A minibinder against a Corynebacterium cyclodehydratase domain

The starting design is a 72-residue minibinder that lays its second strand alongside a strand of the target, while its second helix rests against a target helix and nearby loops. The target is a bacteriocin biosynthesis cyclodehydratase domain-containing protein from Corynebacterium. All structures here are modeled, and every effect on binding is a prediction drawn from them, not a measurement.

Target sequence: MRDSTTVQFAPGATVLLRGPASIQFGIDATRSGVIETPVAAALADVLSCLRVPTRLDALAERARRACGLSENDTLSLVAELVSYRVLLTGTPRPVALIGRSPLAAAITPLLVAARIPVRAPLRGESPERFLDNCDPTIPLVVVDQLSAATIFAHALRRHTGPTFAASLIDARTFLGPLKTGHGGPCLHCTHLYHHDRDANWGRVTRQARANPTPPDPLVVAAGAAAAACIIRRLCGAPDPPGVSAPAPERGTFVVVDPFGPVPFTRDVLDPHPSCPVCY

Starting design: MREVSFSYPINPGFRMKHIFYLDLDSPKGRAIAREVEALEAEYRALLAAVGNTPALRAYFREKAERLQQLAQ

The two are predicted to dock like this:
């Protein structure tokens, strides 16, 4: 880790004095990481500067003055805290976000707060032109495009990065299916599954697009938060401390139902057997 | 509920600590307590064999975190 590198606390992480020889990096000791040290109070004070981005060489000098730590000891401590995801270095990969709905508007600031660069079409720019100039390897999310699912399934055939749809449907938000690599499931697979259940699916989704209903802001907020969690992982941003989960797998499909008895469900969808895009 | 922990040194004078609150009257709590004891024994053996490397600490950090999640 280079001396000129900056580090800072992850969102929601902090340093608290647990006792005369103990500090912890959050309120729940079972999730936050705990350090036992005879210089606990001084170390907690030094580490409090990490509420803002701080150069490693400046942090090491403060730790030397206040705690008597060598530069090597400080760098080793920082490396451990980065491994614990209490501290962050670097910037996550960008994500492409296509769509201009209230859900898309709610997702964007959550990603910006997580330091994730967001790429989106300019006003008036066609999705095809945007995709032609987009890095095909970055994560890409299509927001509230139910009536155009087949068009986007075809347009994204050349995109190699992970893709999924985020769709607000009445009082729920649907996330996925996650397409990773070649093959499905794709956006058309989801359309076919809906059509299997309701042959009128295409007719009603086209009407809803033509006459959009203002969404329930609670459904938007819950859906946007869940979408941002998936995107954050796809962009290589670390999970919060105390969480260890595998990367989202191919076919991941999430339903966010904030008013239902089960507010969050997760499943894995296979490619639809009749999908002309995936085969 | 009983406090149980798994810890390892980072540097001289600095230890990382993973805390568990376990119900030792329950089968689940006892099973996790046994897993923490096994983790400590494995750590001591590997520490003696290969030294306190960053790779060793990352391996045990991940195992301790998984046990903490199971204990929830």
């Amino acid at each position: 880790m280079r001396d000129s590198t900056t580090v800072q606390f992850a969102p929601g992480a902090t340093v608290l004095l647990r006792g005369p020889a103990s500090i912890q990096f959050g309120i729940d000791a079972t999730r936050s990481g705990v350090i036992e040290t005879p210089v606990a109070a001084a170390l907690a004070d030094v580490l409090s500067c990490l509420r803002v981005p701080t150069r490693l060489d400046a942090l090491a000098e403060r730790a030397r003055r206040a705690c008597g730590l060598s530069e090597n000891d400080t760098l080793s401590l920082v490396a451990e805290l980065v491994s614990y995801r209490v501290l962050l270095t670097g910037t996550p990969r960008p994500v492409a976000l296509i769509g201009r709905s209230p859900l898309a508007a709610a997702i964007t600031p959550l990603l910006v707060a997580a330091r994730i660069p967001v790429r989106a079409p300019l006003r008036g720019e066609s999705p095809e032109r945007f995709l032609d100039n987009c890095d095909p390897t970055i994560p890409l999310v299509v927001v509230d495009q139910l009536s155009a699912a087949t068009i986007f399934a075809h347009a994204l055939r050349r995109h190699t990065g992970p893709t999924f749809a985020a769709s607000l449907i009445d009082a729920r938000t649907f996330l996925g299916p996650l397409k990773t690599g070649h093959g499905g499931p794709c956006l058309h697979c989801t359309h076919l599954y809906h059509h299997d259940r309701d042959a009128n699916w295409g007719r009603v989704t086209r009407q809803a697009r033509a006459n959009p209903t203002p969404p329930d802001p609670l459904v938007v907020a819950a859906g946007a938060a869940a979408a941002a969690c998936i995107i954050r992982r796809l962009c290589g941003a670390p999970d919060p401390p105390g969480v260890s989960a595998p990367a989202p797998e191919r076919g991941t499909f999430v339903v966010v139902d904030p008013f239902g008895p089960v507010p969050f469900t997760r499943d894995v969808l296979d490619p639809h057997p009749s999908c002309p895009v995936c085969y | 509920m009983r406090e149980v922990s798994f810890s390892y040194p980072i540097n001289p004078g600095f230890r990382m600590k993973h805390i568990f609150y376990l119900d030792l009257d329950s089968p689940k709590g006892r099973a996790i307590a046994r897993e923490v004891e096994a983790l400590e024994a494995e750590y001591r053996a590997l520490l003696a064999a290969v030294g306190n490397t960053p790779a060793l600490r990352a391996y045990f950090r991940e195992k301790a975190e998984r046990l903490q999640q199971l204990a929830q």

The backbones of binder R15 and K17 hydrogen-bond to those of target E36 and V34. Binder F14 sits against target T37, L43 and L69, and binder M16 against target I35 and Y84. Salt bridges join binder E3, K17, R57 and E65 to target R18, E36, E80 and R85, respectively. Each round mutates the binder and compares it with the baseline, the best design so far.

Round 1. Y21T has a negative predicted effect. On the binder's second strand, the tyrosine rests against T30 in a target loop, which the shorter threonine hardly reaches. New hydrogen bonds from binder G13 and Q69 apparently do not make up for this. The baseline keeps Y21.

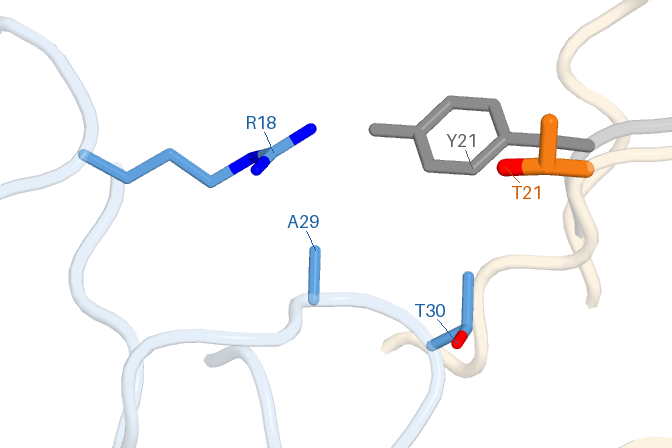
Y21T beside target R18, A29 and T30, with the old side chain gray, the new one orange and target residues blue. In every panel, a dashed line is a polar contact in that particular model; a bond that most other predictions lack is treated as absent in the text.

Round 2. For M16F, the predicted effect is positive. The methionine, on the second strand, touches target I35 and Y84; phenylalanine keeps both and adds G33. A broad, rigid ring probably fills this hydrophobic site better. Binder I10 also gains contact with target S76 and L77, and binder R61 forms a salt bridge with target E80. M16F enters the baseline.

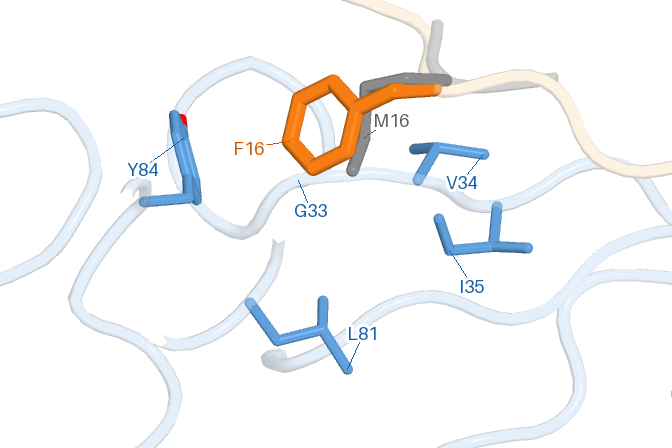
M16F among target G33, V34, I35, L81 and Y84.

Round 3. K17T gives an essentially neutral predicted effect. Threonine preserves the backbone hydrogen bond to target V34 and the contacts with V34 and E36, while the salt bridge to E36 becomes a hydrogen bond. The charge seems dispensable when the strands stay paired, and threonine generally suits strands well. K17 stays.

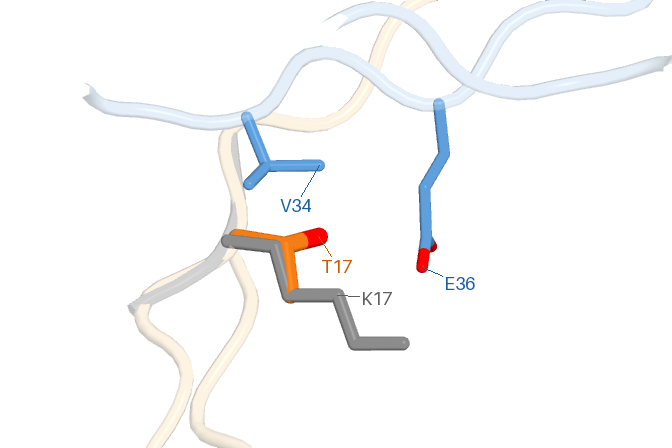
K17T next to target V34 and E36.

Round 4. With I19F, the predicted effect is strongly negative. The isoleucine, further along the same strand, lies against target A29 and V34. Phenylalanine touches these and also target R18 and T30, so lost contacts do not explain the result. The ring may be too bulky here, or less suited to the strand than a branched side chain. I19 is retained.

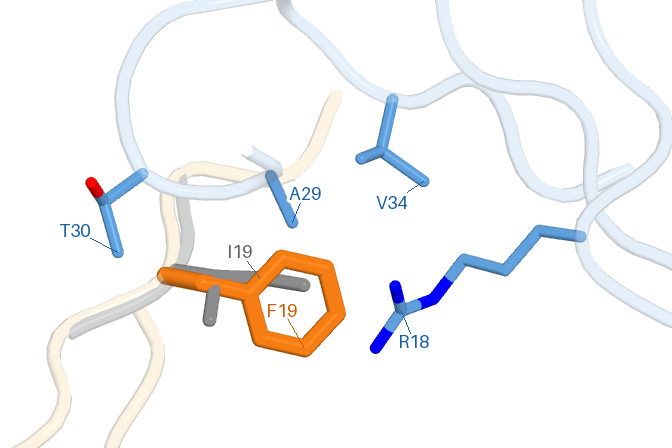
I19F with target R18, A29, T30 and V34.

Round 5. The predicted effect of R61L is negative. From the binder's second helix, arginine forms a salt bridge with target E80 and a hydrogen bond with S83, and leans on S83 and Y84. Leucine keeps only the packing, which suggests that the polar tip matters. Binder Q72 also loses its hydrogen bond to target T30. The baseline is unchanged.

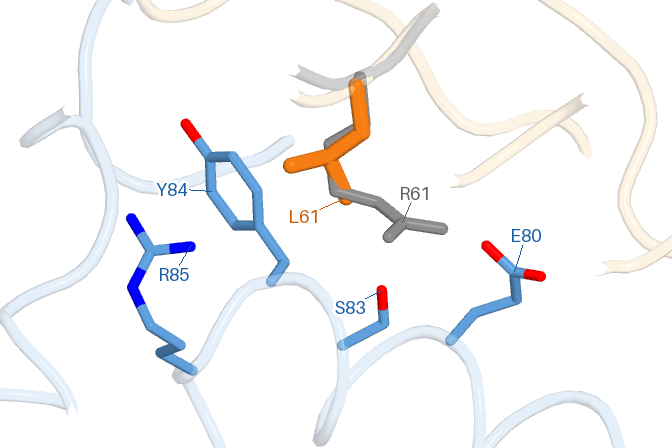
R61L near target E80, S83, Y84 and R85.

Round 6. R57N yields a negative predicted effect. One helical turn before R61, this arginine lies along target E80 and pairs with its charge. Asparagine is short and neutral and only grazes it. Binder Y8 and F16 pick up contacts with target E80, but these seem a poor substitute for the salt bridge. R57 stays.

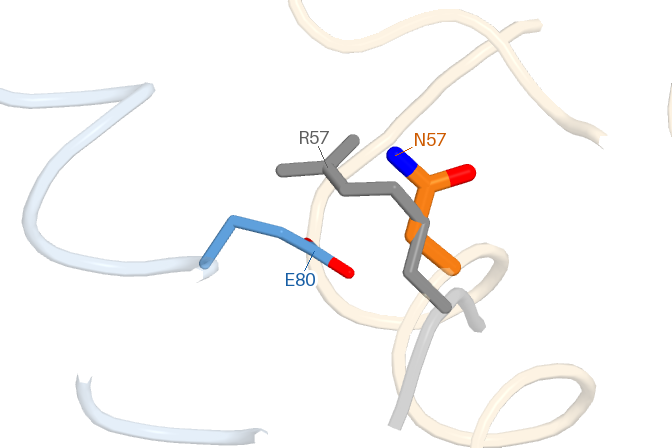
R57N opposite target E80.

Round 7. For F16N, the predicted effect is strongly negative. Asparagine gives up the ring's contacts with target G33, I35 and Y84 and instead hydrogen-bonds to target E80. Binder I10 and N11 also lose contacts with the target helix. Phenylalanine now ranks above methionine and far above asparagine, consistent with a site that needs hydrophobic bulk. F16 remains.

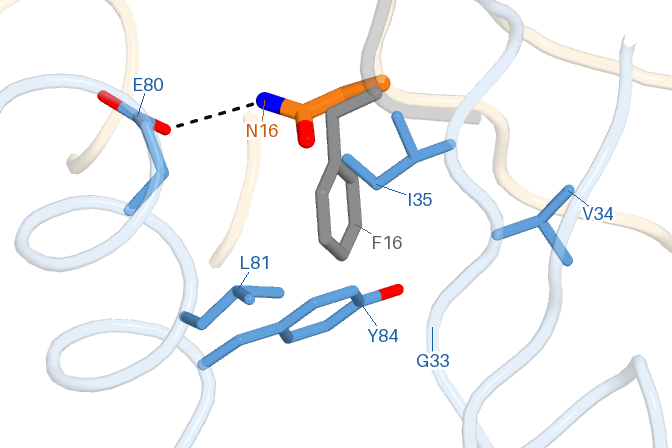
F16N among target G33, V34, I35, E80, L81 and Y84.

Round 8. Q72K comes out negative in predicted effect. The glutamine at the binder's C-terminus hydrogen-bonds to target T30. Lysine drops that bond and settles against target R31, bringing positive charges together. Like charge with no compensating hydrogen bond is a plausible cause. Q72 is kept.

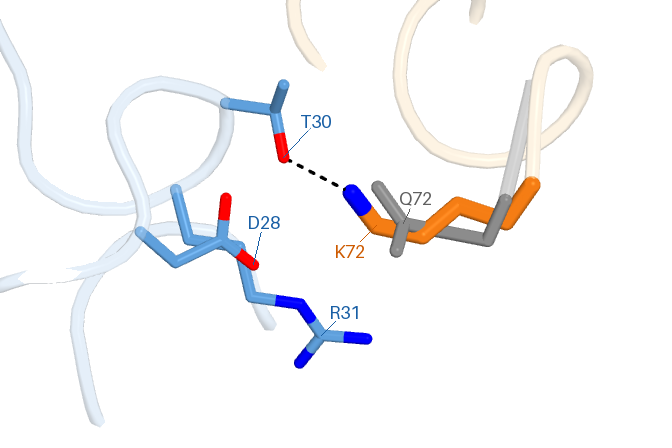
Q72K beside target D28, T30 and R31.

Round 9. R15A leaves the predicted effect close to neutral. This strand position binds target E36 through the backbone, which alanine does equally well, so the arginine side chain appears to add little. Small shifts elsewhere, including lost contacts between binder N11 and target D73, have no clear net cost. The baseline keeps R15.

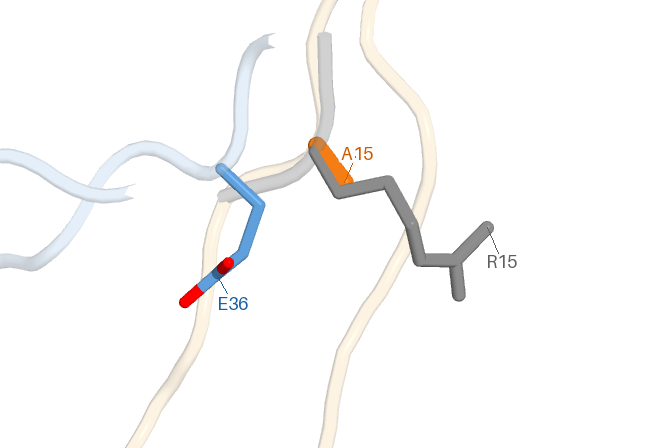
R15A next to target E36.

Round 10. The predicted effect of Y21A is negative. With the ring cut back to a methyl group, little contact with target T30 survives, and no other contact changes. This supports the reading that the tyrosine side chain itself contributes. Y21 stays.

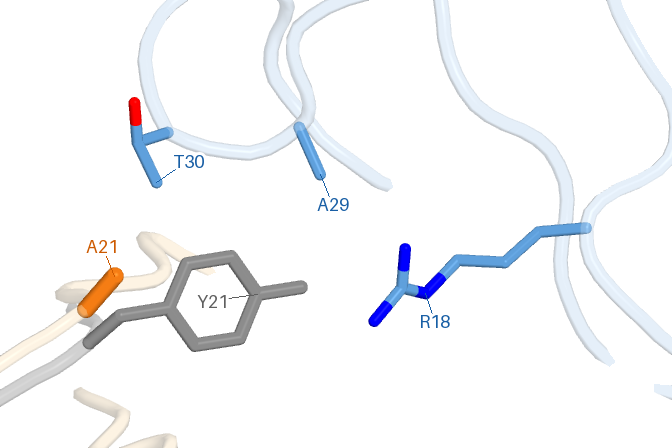
Y21A with target R18, A29 and T30.

Round 11. Y21N has a negative predicted effect. Asparagine does maintain contact with target T30, and binder I19 now touches T30 too, so the contacts alone do not explain the drop. Since threonine, alanine and asparagine all fall short, the broad aromatic surface may be what counts. Y21 is retained.

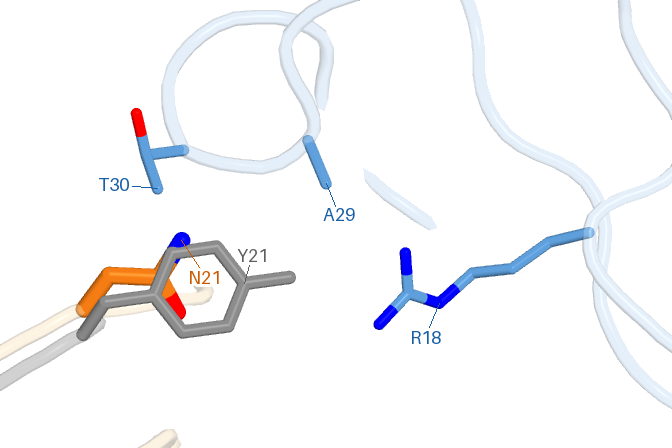
Y21N near target R18, A29 and T30.

Round 12. With E65R, the predicted effect is about neutral. The glutamate, on the second helix, touches target Y84, forms a salt bridge with R85 and hydrogen-bonds to the G242 backbone. Arginine lies against Y84 and G242 but puts like charge near R85. New hydrogen bonds, from binder E62 to target S244 and binder Q72 to target R31, may offset the loss. E65 remains.

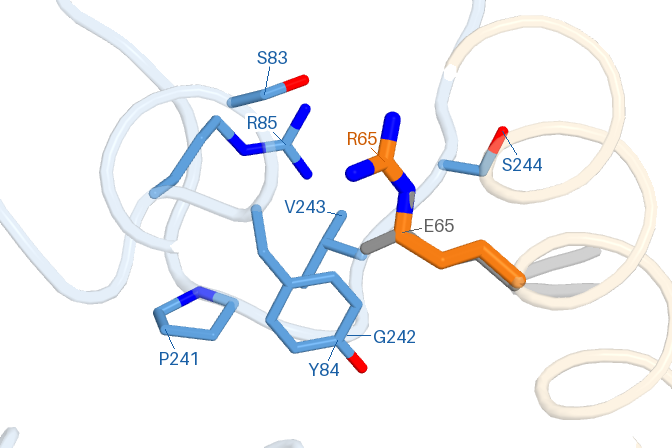
E65R among target S83, Y84, R85 and the P241 to S244 loop.

Round 13. For G13L, the predicted effect is strongly positive. The glycine, in the loop before the second strand, only brushes target E36, T37 and P38. Leucine rests against target D73, and its backbone hydrogen-bonds to T37. Binder F14 gains contact with target I35 and D73, and binder N11 shifts its hydrogen bond from the D73 backbone to the side chain.

The T37 bond also appears with glycine in earlier rounds that bring no gain, so it is unlikely to be the whole reason. Leucine probably adds useful packing and steadies the loop, seating F14 better. G13L joins M16F in the baseline.

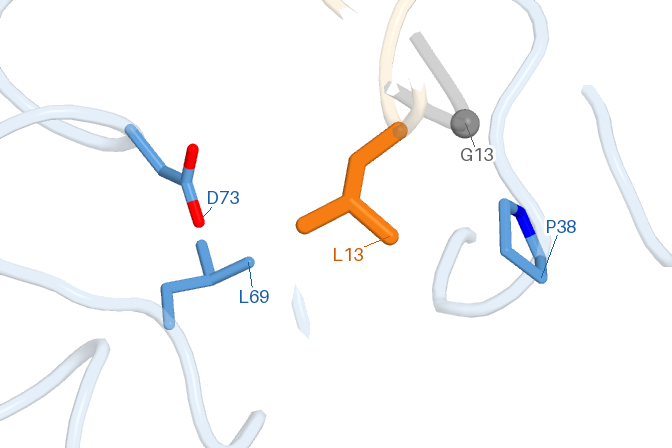
G13L with target P38, L69 and D73.

Round 14. Q72R gives a roughly neutral predicted effect. Like lysine, arginine brings positive charge against target R31, but it also hydrogen-bonds to the backbones of target T30 and G242. These bonds may explain why it matches glutamine where lysine does not, although the baseline has changed between the two rounds. Q72 stays.

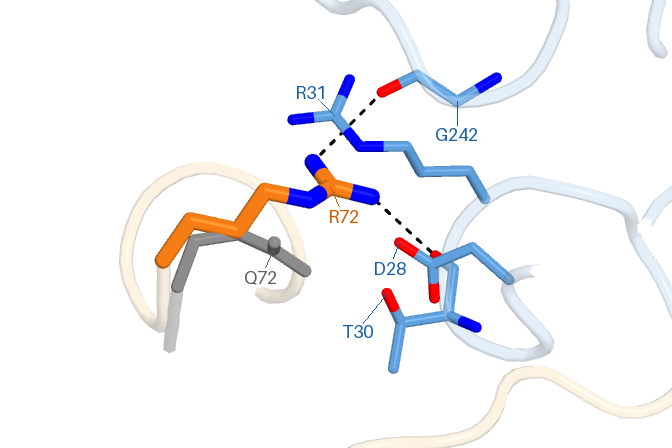
Q72R near target D28, T30, R31 and G242.

Round 15. The predicted effect of A49D is positive. The position lies on the binder's first helix, and neither alanine nor aspartate makes a lasting contact with the target. The contacts do not explain the gain; an indirect effect through the binder's fold or overall charge is possible. A49D is carried into the baseline.

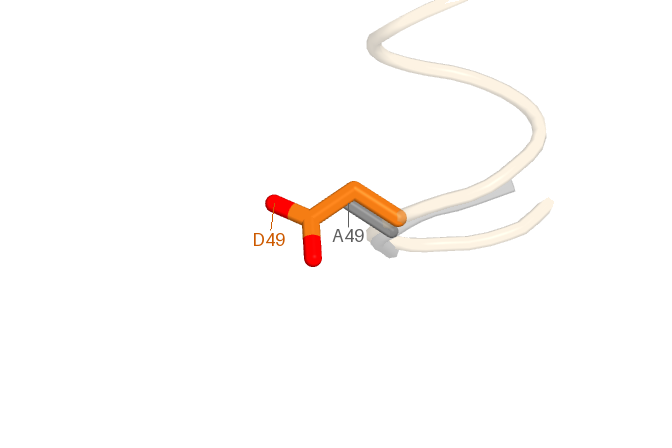
A49D, with no target residue close enough to be drawn.

Round 16. E65I has a near-neutral predicted effect. Isoleucine gives up the salt bridge to target R85 and the hydrogen bond to the G242 backbone. It keeps contact with target Y84 and G242 and extends to V243 and S244. Added packing, along with a hydrogen bond from binder E62 to target S244, seems to balance the lost polar contacts. E65 is kept.

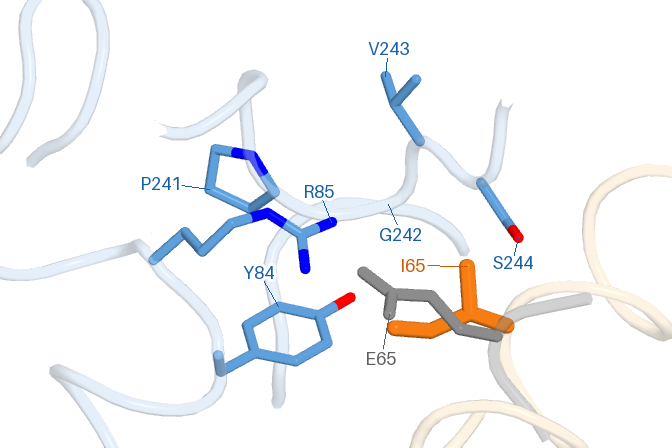
E65I among target Y84, R85 and the P241 to S244 loop.

The best design overall is G13L+M16F+A49D. Its predicted binding is far better than that of the start, and its interface is modeled with confidence.

Final design: MREVSFSYPINPLFRFKHIFYLDLDSPKGRAIAREVEALEAEYRALLADVGNTPALRAYFREKAERLQQLAQ

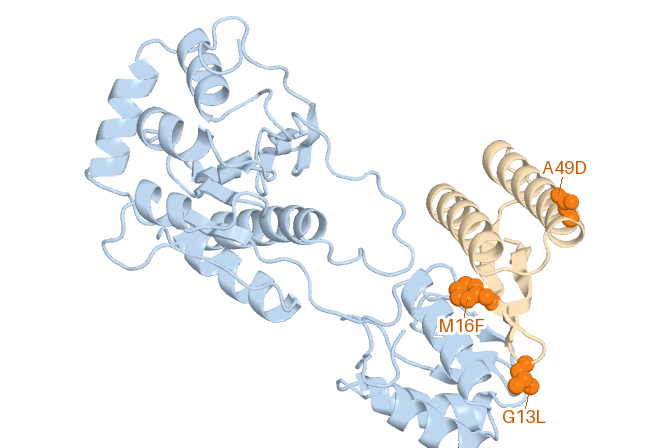
The whole final complex, with the target pale blue, the binder pale orange and the side chains that differ from the start as orange spheres.

For this target, the predictions favor a binder strand paired with target V34 to E36 and flanked by well-fitted hydrophobic side chains. On the binder, that means leucine at 13 against target D73, phenylalanine at 16 against target G33, I35 and Y84, compact isoleucine at 19 against target A29 and V34, and tyrosine at 21 against target T30. Binder F14 makes broad hydrophobic contact but is never varied. On the helix, the predictions favor arginines at binder 57 and 61, both reaching target E80. Aspartate at binder 49 helps for reasons that remain unclear.

Binder positions 15, 17 and 65 tolerate the substitutions tried, and 72 accepts glutamine or arginine. The predictions argue against a small polar residue at binder 16, a bulky ring at 19, smaller side chains at 21, removing either arginine facing target E80, and lysine at 72 beside target R31.